The starting design was a nanobody set against a mostly helical face of a plasmid stabilization system protein from Planctomycetia. Every structure and binding outcome described here was computed, and none was measured in the lab.

Target sequence: MGLQLRILPRAEHDAQAINDYLYQRTAEGAQRWWLAFEAAVALAAELPQACGLAPEGEATPFEVRQFLFKTRRGRTYRGLFVTVGDELRVLRVRGPGQPPLSEDELA

Starting nanobody: QVQLVESGGGLVQPRGSLRLSCAASGFTLSRAVNSWYRQAPGKEREMVSTIGALLGFTNYSDSVKGRFTISRDNAKNTVYLHMNSLKPEDTAVYYCNALRGDDLPWGQGTQVTVSS

The two are predicted to dock like this:
């Protein structure tokens, strides 16, 4: 009984850019990253309220949450999402240590 | 038992097309991240294309973007690589794999040769 997943264009671009970067280091690592990302977003769609609030939400009039994921040997990544009706919409995907986004970067 | 079998390789002229198939048995491809790799003689194996499990996102190496297309038919439990505008540089053994959890089964490969 989970929400419908919707990966918005900016998040798709973020994910592809991260994957391209990781591929230059190791193709298998990039493949494992895709699996970790998809598993994390699926879990978020099942239990969105178990995901913490994202700091980016402090600058917006709406609730922004985040899911965290990594590969076994990788660093932690963040997916930023909102819930709208029965949809979980992924707004952005952030790399390790990147600072919170401004409201303009979420839109 | 888990198995991936590639097929569809062969000898083709430059600018030609081929469709490779990767059929899975013993598990379902729809829950795996499926990738095509290739290895030319004397070179390291390189990723060609990947298709995501749940979301179906696709990724391509720069060398094949615009020429190759990855797709998956879940009813046939098969992943395809549609190769167009082939070049001699595409000559390689093409392998598929399917990453699921910690398992990463590979096929045995299919030879693609683009005549010069």
């Amino acid at each position: 009984m989970g929400l419908q997943l919707r990966i918005l264009p900016r998040a798709e671009h973020d994910a592809q850019a991260i994957n391209d970067y990781l591929y230059q280091r190791t193709a298998e690592g990039a493949q494992r990253w895709w699996l970790a990302f998809e598993a994390a977003v699926a879990l978020a769609a099942e239990l969105p309220q178990a995901c913490g609030l994202a700091p980016e939400g402090e600058a917006t009039p709406f609730e922004v949450r985040q899911f965290l994921f990594k590969t076994r040997r990788g660093r932690t990544y963040r997916g930023l999402f909102v819930t709208v009706g029965d949809e979980l919409r992924v707004l952005r995907v952030r790399g390790p240590g990147q600072p919170p986004l401004s409201e303009d970067e979420l839109a | 038992q888990v198995q991936l079998v590639e097929s569809g390789g062969g000898l083709v002229q430059p600018r030609g097309s081929l469709r490779l198939s990767c059929a899975a048995s013993g598990f379902t491809l729809s829950r795996a991240v499926n990738s095509w790799y290739r290895q030319a003689p004397g070179k390291e194996r390189e990723m060609v294309s990947t298709i995501g499990a749940l979301l179906g996102f696709t990724n391509y190496s720069d060398s094949v973007k615009g020429r190759f297309t990855i797709s998956r038919d879940n009813a046939k439990n098969t992943v395809y690589l549609h190769m167009n505008s082939l070049k001699p540089e595409d000559t390689a053994v093409y392998y598929c794999n399917a990453l699921r959890g910690d398992d990463l089964p590979w096929g045995q490969g299919t030879q693609v040769t683009v005549s010069s």

Numbering is sequential along each chain, with no antibody scheme applied. The binder's V33, S35, Y37 and N97 all hydrogen-bonded to Q31 on a target helix. Further along that helix, target E38 bonded to the CDR2 backbone at A53, L54 and L55. Binder L55 also reached the strand residues L5 and I7 of the target, while binder V33 and F57 lay against target W34. On a second helix, target Q16 met the backbone of binder T58, and target N19 and D20 bonded to binder N59.

Round 1 tried N34S in CDR1, and the predicted verdict for binding was an improvement. Both asparagine and serine only grazed target Q31. Elsewhere, binder F57 came away from target I7, and binder D102 lost its salt bridge to target R72, so the contacts did not explain the gain. N34S was carried forward, and this variant became the reference, meaning the best design so far and the parent of the next round.

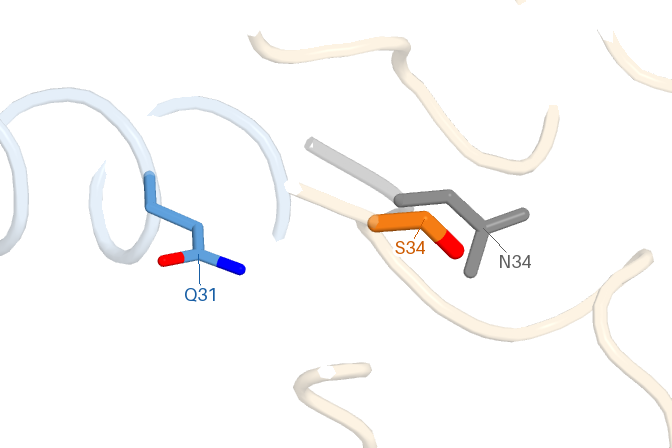
N34S beside target Q31, with the old side chain in gray, the new one in orange and the target in blue. Dashes in these pictures mark polar contacts in a single prediction; the text goes by what most predictions agree on, which may be fewer bonds.

When G101F was applied in round 2, modelled binding stayed about the same. This CDR3 position brushed target L35 as glycine and did no more as phenylalanine. Binder F57 regained its contact with target I7, but the new ring itself found little to rest on. The reference kept glycine.

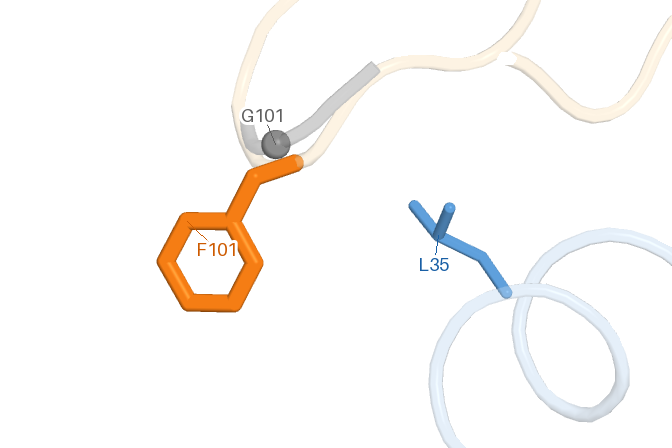
G101F shown with target L35.

In round 3's N97S variant, predicted recognition of the target was poorer than in the reference. The CDR3 asparagine had hydrogen-bonded to target Q31, whereas serine hardly reached it. Serine can form hydrogen bonds too, but it is shorter, and its hydroxyl probably could not span the same gap. N97 stayed.

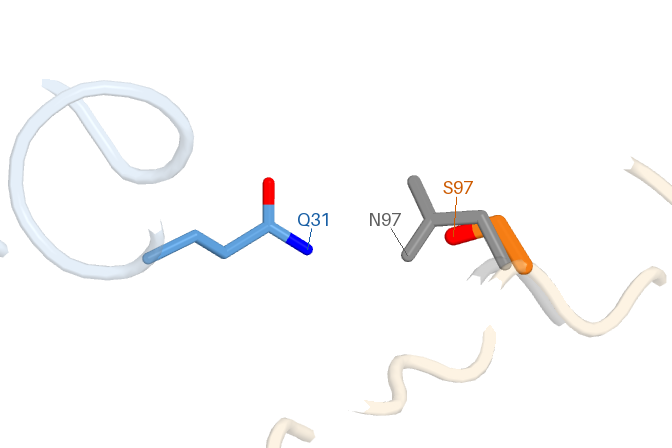
N97S shown with target Q31.

After A53K in round 4, the binder showed a loss in computed affinity. The backbone at this CDR2 position still bonded to target E38, and the lysine added contact with target L35 and E38, but no salt bridge appeared. Meanwhile, binder L54 lost its contact with target L5. The long side chain may have unsettled the loop without earning a charge pair in return, and it was dropped.

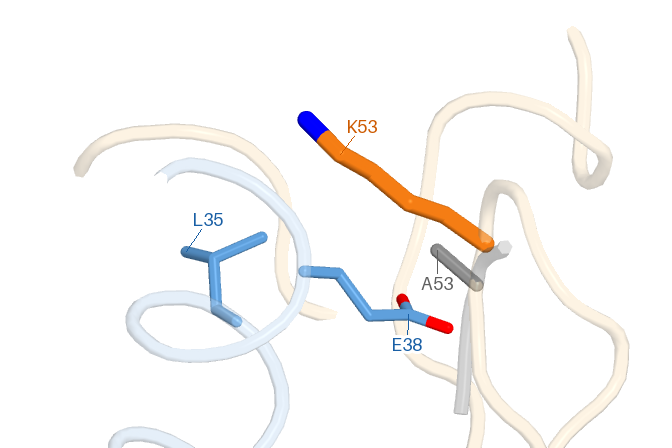
A53K with target L35 and E38.

Round 5 put L55F into CDR2, which was predicted to raise affinity. Leucine had rested against target I7, F37 and E38. Phenylalanine kept I7 and E38, including the backbone hydrogen bond, and exchanged F37 for target L5 and V41, while binder L54 gave up its own contact with L5. The larger ring probably made a better fit to the hydrophobic patch between the target's strand and helix. L55F joined N34S in the reference.

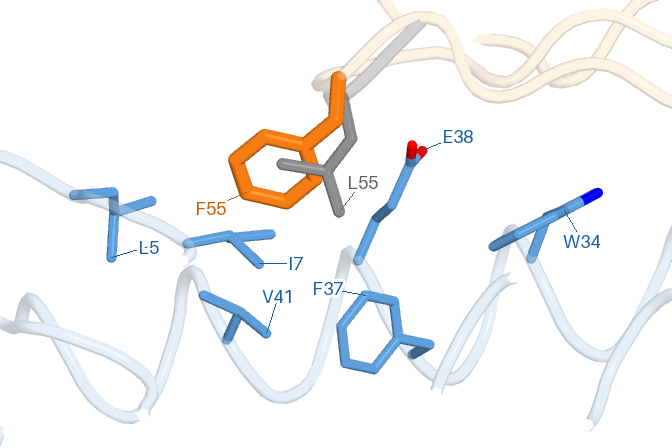
L55F among target L5, I7, W34, F37, E38 and V41.

The G52S variant was built from that reference in round 6, and it was modelled as a much stronger binder. Glycine had only skimmed target E38, but serine hydrogen-bonded to it and sat against target W34. Other contacts formed as well: binder M47 with target Q31, binder L54 with target L5, and binder F55 with target F37. A likely reading is that the small hydroxyl side chain completed the CDR2 cradle around the E38 carboxylate and helped seat the whole loop. G52S was carried forward with N34S+L55F.

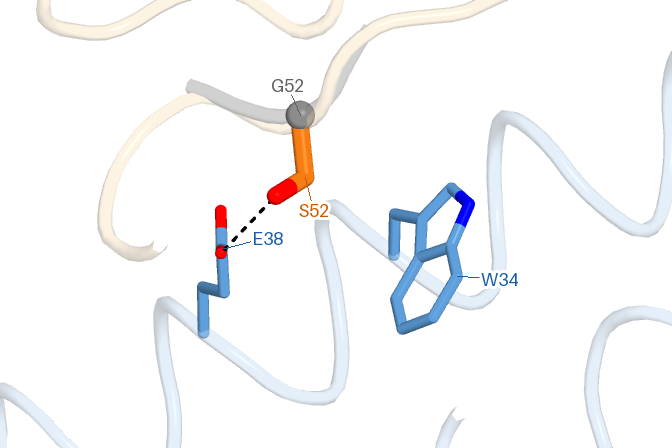
G52S with target W34 and E38.

With F57L introduced in round 7, the computed verdict was no real change. Leucine preserved this CDR2 position's contacts with target E12 and W34 but fell short of I7. The backbone of binder S61 gained a bond to target Y23, while binder L54 left target L5 and binder N59 lost its bond to W34. The aromatic ring seemed dispensable, but with nothing gained, F57 remained.

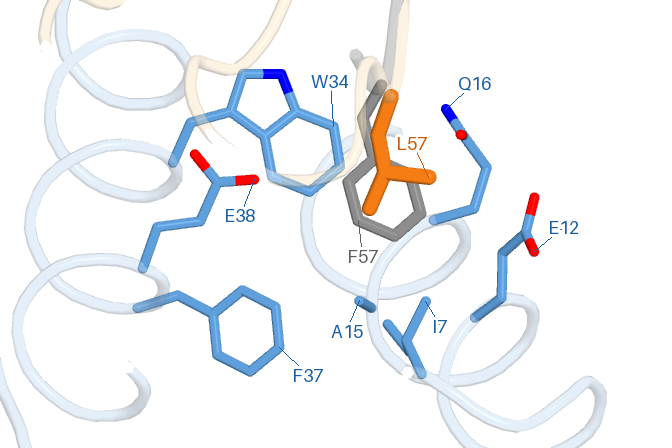
F57L with nearby target residues, including I7, E12 and W34.

When T50I was applied in round 8, the predicted hold on the target was essentially unchanged. Threonine at this CDR2 position had only light contact with target Y23, Q31 and W34. Isoleucine settled against target Y23, A30 and Q31, and the backbone of binder S61 again bonded to Y23. The closer packing brought no evident benefit, so the reference kept threonine.

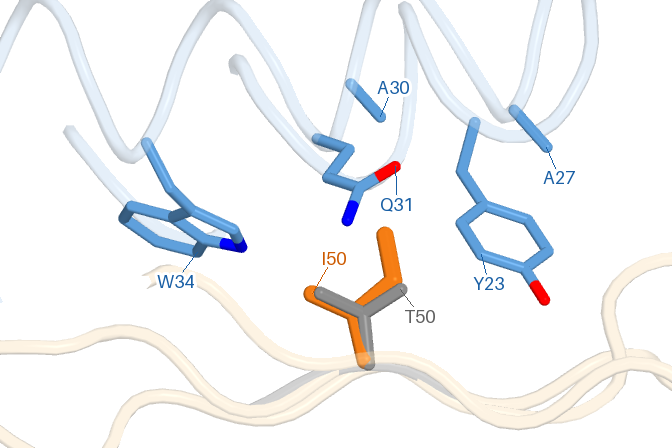
T50I with target Y23, A27, A30, Q31 and W34.

In the S52L variant of round 9, modelled recognition was far poorer than in the reference. Leucine touched target W34 and E38 but could not supply serine's hydrogen bond. Binder M47 lost target A27 and Q31, and binder N59 lost its bond to target D20, although binder Y37 and L104 picked up contacts. Placing nonpolar bulk against the carboxylate probably cost a key bond and shifted the binder as well. Serine stayed.

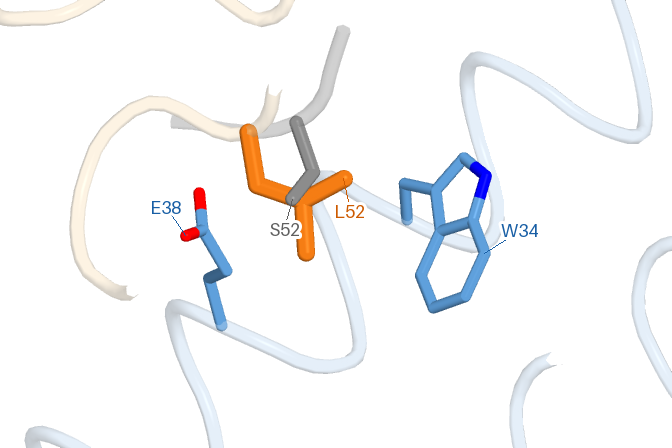
S52L with target W34 and E38.

After N59Y in round 10, predicted affinity fell below that of the reference. The CDR2 asparagine had hydrogen-bonded to target N19, D20 and W34 while leaning on Y23. Tyrosine lay against D20 and Y23 but made none of those bonds. A compact amide that can both donate and accept hydrogen bonds apparently suited this polar spot better than a large ring, and N59 was retained.

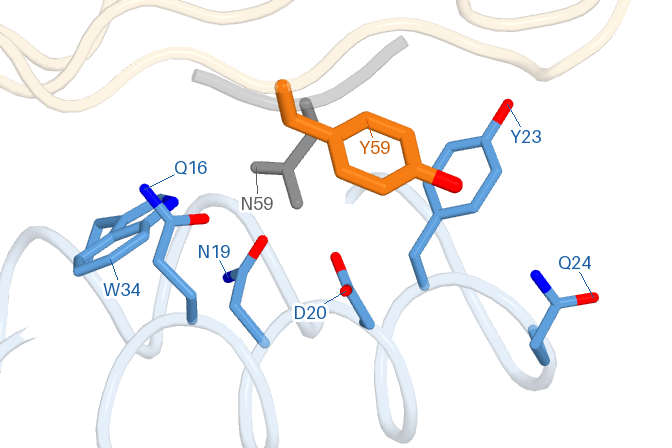
N59Y with target Q16, N19, D20, Y23, Q24 and W34.

S52I, in round 11, was expected to lower affinity sharply. Like leucine, isoleucine met target W34 and E38 without the hydrogen bond to E38. Binder N59 lost its hold on target D20 and Y23, and at target Q31 a contact from binder M47 gave way to a bond from binder Y37. Moving the branch point of the nonpolar side chain did not appear to solve the problem, and the substitution was discarded.

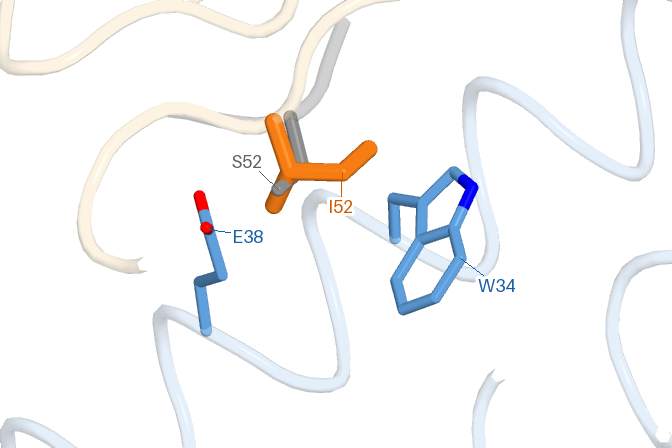
S52I with target W34 and E38.

The V33W variant, built from the reference in round 12, was computed to be a far weaker binder. Valine in CDR1 had nestled among target Q31, W34 and L35, with its backbone bonded to Q31. Tryptophan lost both that bond and the L35 contact, and binder M47 came away from target Y23, A27 and Q31. The indole was probably too large for the space and pushed the neighbouring framework off the target. Valine stayed.

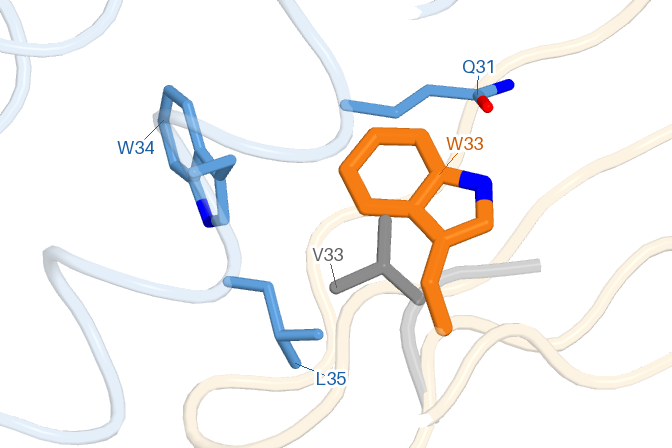
V33W with target Q31, W34 and L35.

Round 13 introduced S52F, and the predicted verdict was severe impairment. The variant could not be placed reliably on the target, so there were no new contacts to compare with those serine had made to target W34 and E38. Crowding by the ring would fit the leucine and isoleucine results, though that remained an inference. The reference was unchanged.

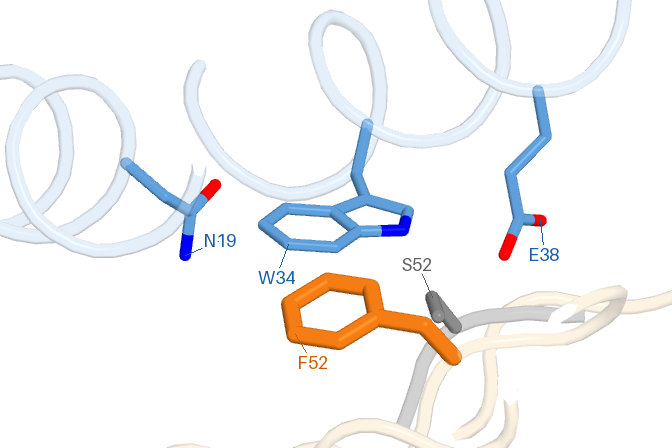
S52F with target N19, W34 and E38.

When R31D was applied in round 14, computed binding held about level. Binder position 31, in CDR1, made only glancing contact with target L35 as either arginine or aspartate. That a full charge reversal mattered so little suggested a side chain outside the working interface. R31D was not adopted.

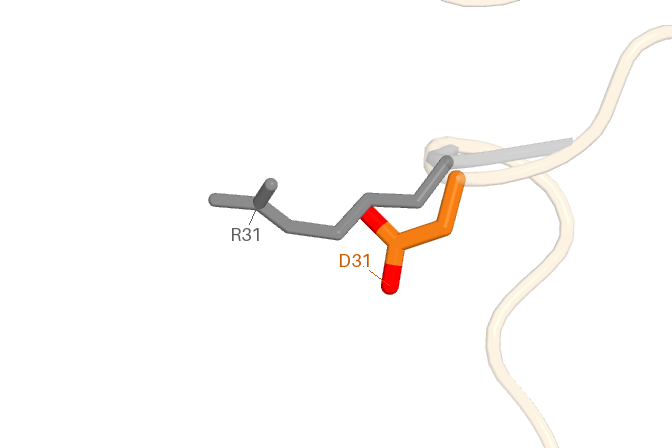
R31D on the binder, with no target residue near enough to be drawn.

In round 15's S52V variant, predicted recognition was much poorer than in the reference. Valine contacted target W34 and E38 but had no hydroxyl to offer the carboxylate. Binder N59 lost target N19 and Y23 and bonded to Q16, while binder Y37 gained a bond to target Q31. Since even this modest nonpolar side chain fared badly, the site seemed to need serine's polarity, its small size, or both. S52 was kept.

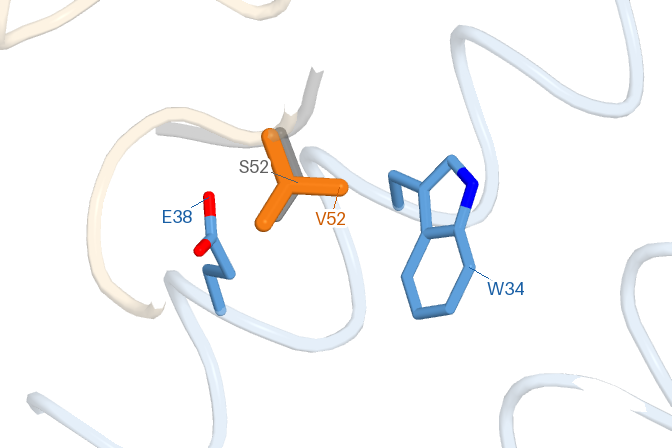
S52V with target W34 and E38.

After L99Y in round 16, modelled affinity was on a par with the reference. Tyrosine at this CDR3 position covered the same target residues as leucine: Q31, R32 and L35. Binder Y37 gained a hydrogen bond to target E28, while binder V33 lost its backbone bond to Q31 and CDR2 lost some contact with target L5 and F37. The site apparently had room for a ring without rewarding it, so leucine remained.

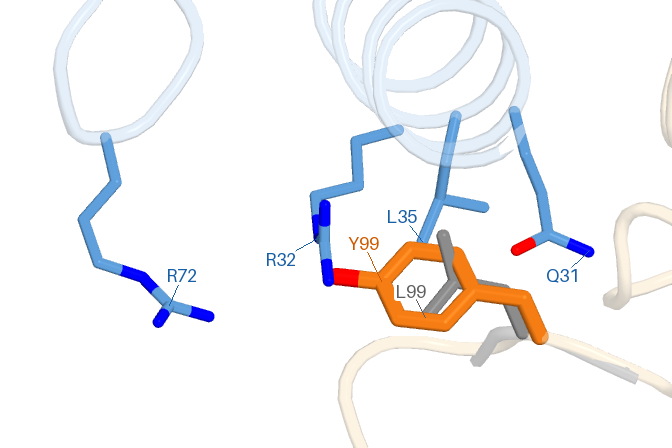
L99Y with target Q31, R32, L35 and R72.

V33S, in round 17, was predicted to reduce affinity. Serine kept the backbone bond to target Q31 and added one from its side chain, but it gave up valine's contacts with target W34 and L35. Binder N97 also lost its bond to Q31, and CDR2 again loosened at target L5 and F37. Taken with V33W, this pointed to a medium-sized hydrophobic residue as the best fit, and valine was retained.

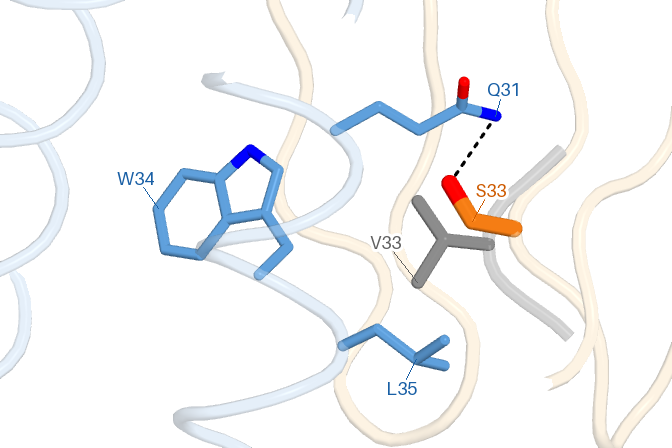
V33S with target Q31, W34 and L35.

The D102S variant was built in round 18, and its predicted binding was neither clearly stronger nor weaker. Neither residue at this CDR3 position kept a lasting contact with the target. The starting salt bridge to target R72 had already gone in round 1, so removing the charge presumably cost little. The substitution was not kept.

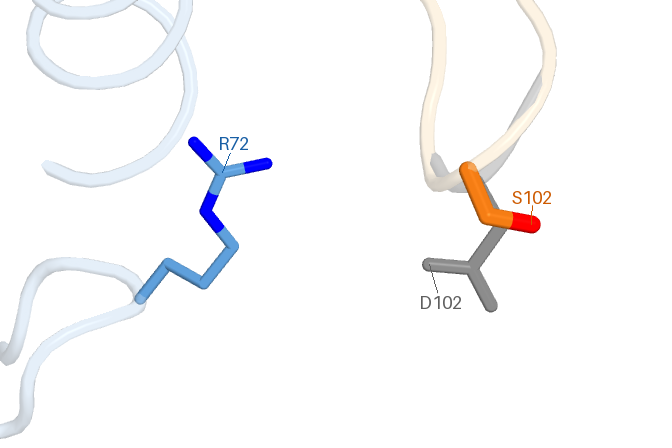
D102S shown with target R72.

The best design overall was N34S+G52S+L55F, the reference since round 6. It was predicted to bind far better than the starting nanobody, and its interface was modelled with confidence.

Final nanobody: QVQLVESGGGLVQPRGSLRLSCAASGFTLSRAVSSWYRQAPGKEREMVSTISALFGFTNYSDSVKGRFTISRDNAKNTVYLHMNSLKPEDTAVYYCNALRGDDLPWGQGTQVTVSS

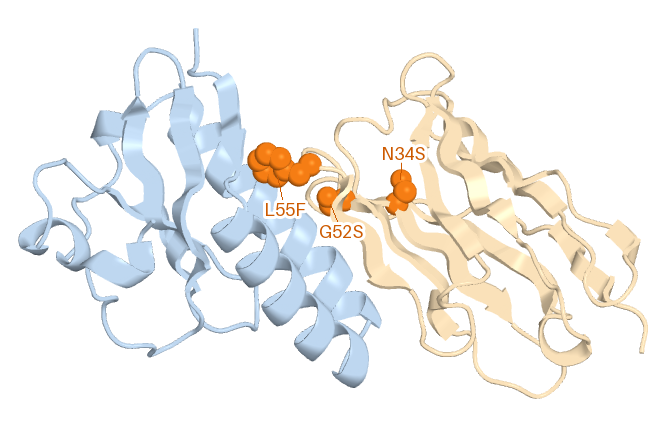
The whole final complex, with the target in pale blue, the binder in pale orange and the side chains from N34S+G52S+L55F as orange spheres.

For this target, the predictions favored a CDR2 loop wrapped around target E38, with backbone bonds from binder positions 53 to 55 and a small hydrogen-bonding serine at 52. They preferred phenylalanine to leucine at binder 55, facing target L5, I7, F37 and V41, and a compact hydrophobic valine at binder 33, against target W34 and L35. Asparagine was favored at the polar anchors, with binder 59 bonding to target N19, D20 and W34, and binder 97 to target Q31. Serine at binder 34 also helped, for reasons the contacts did not reveal. Binder positions 57 and 99 accepted either leucine or an aromatic ring, and the substitutions tried at 31, 50, 101 and 102 made little difference.

The predictions argued most strongly against nonpolar side chains of valine's size or larger at binder 52 and tryptophan at 33. They also disfavored serine at 33 or 97, lysine at 53 and tyrosine at 59. Across these rounds, extra bulk did not make up for a lost hydrogen bond at position 52 or 59, and the largest predicted gain came from adding a small polar side chain next to the target's glutamate.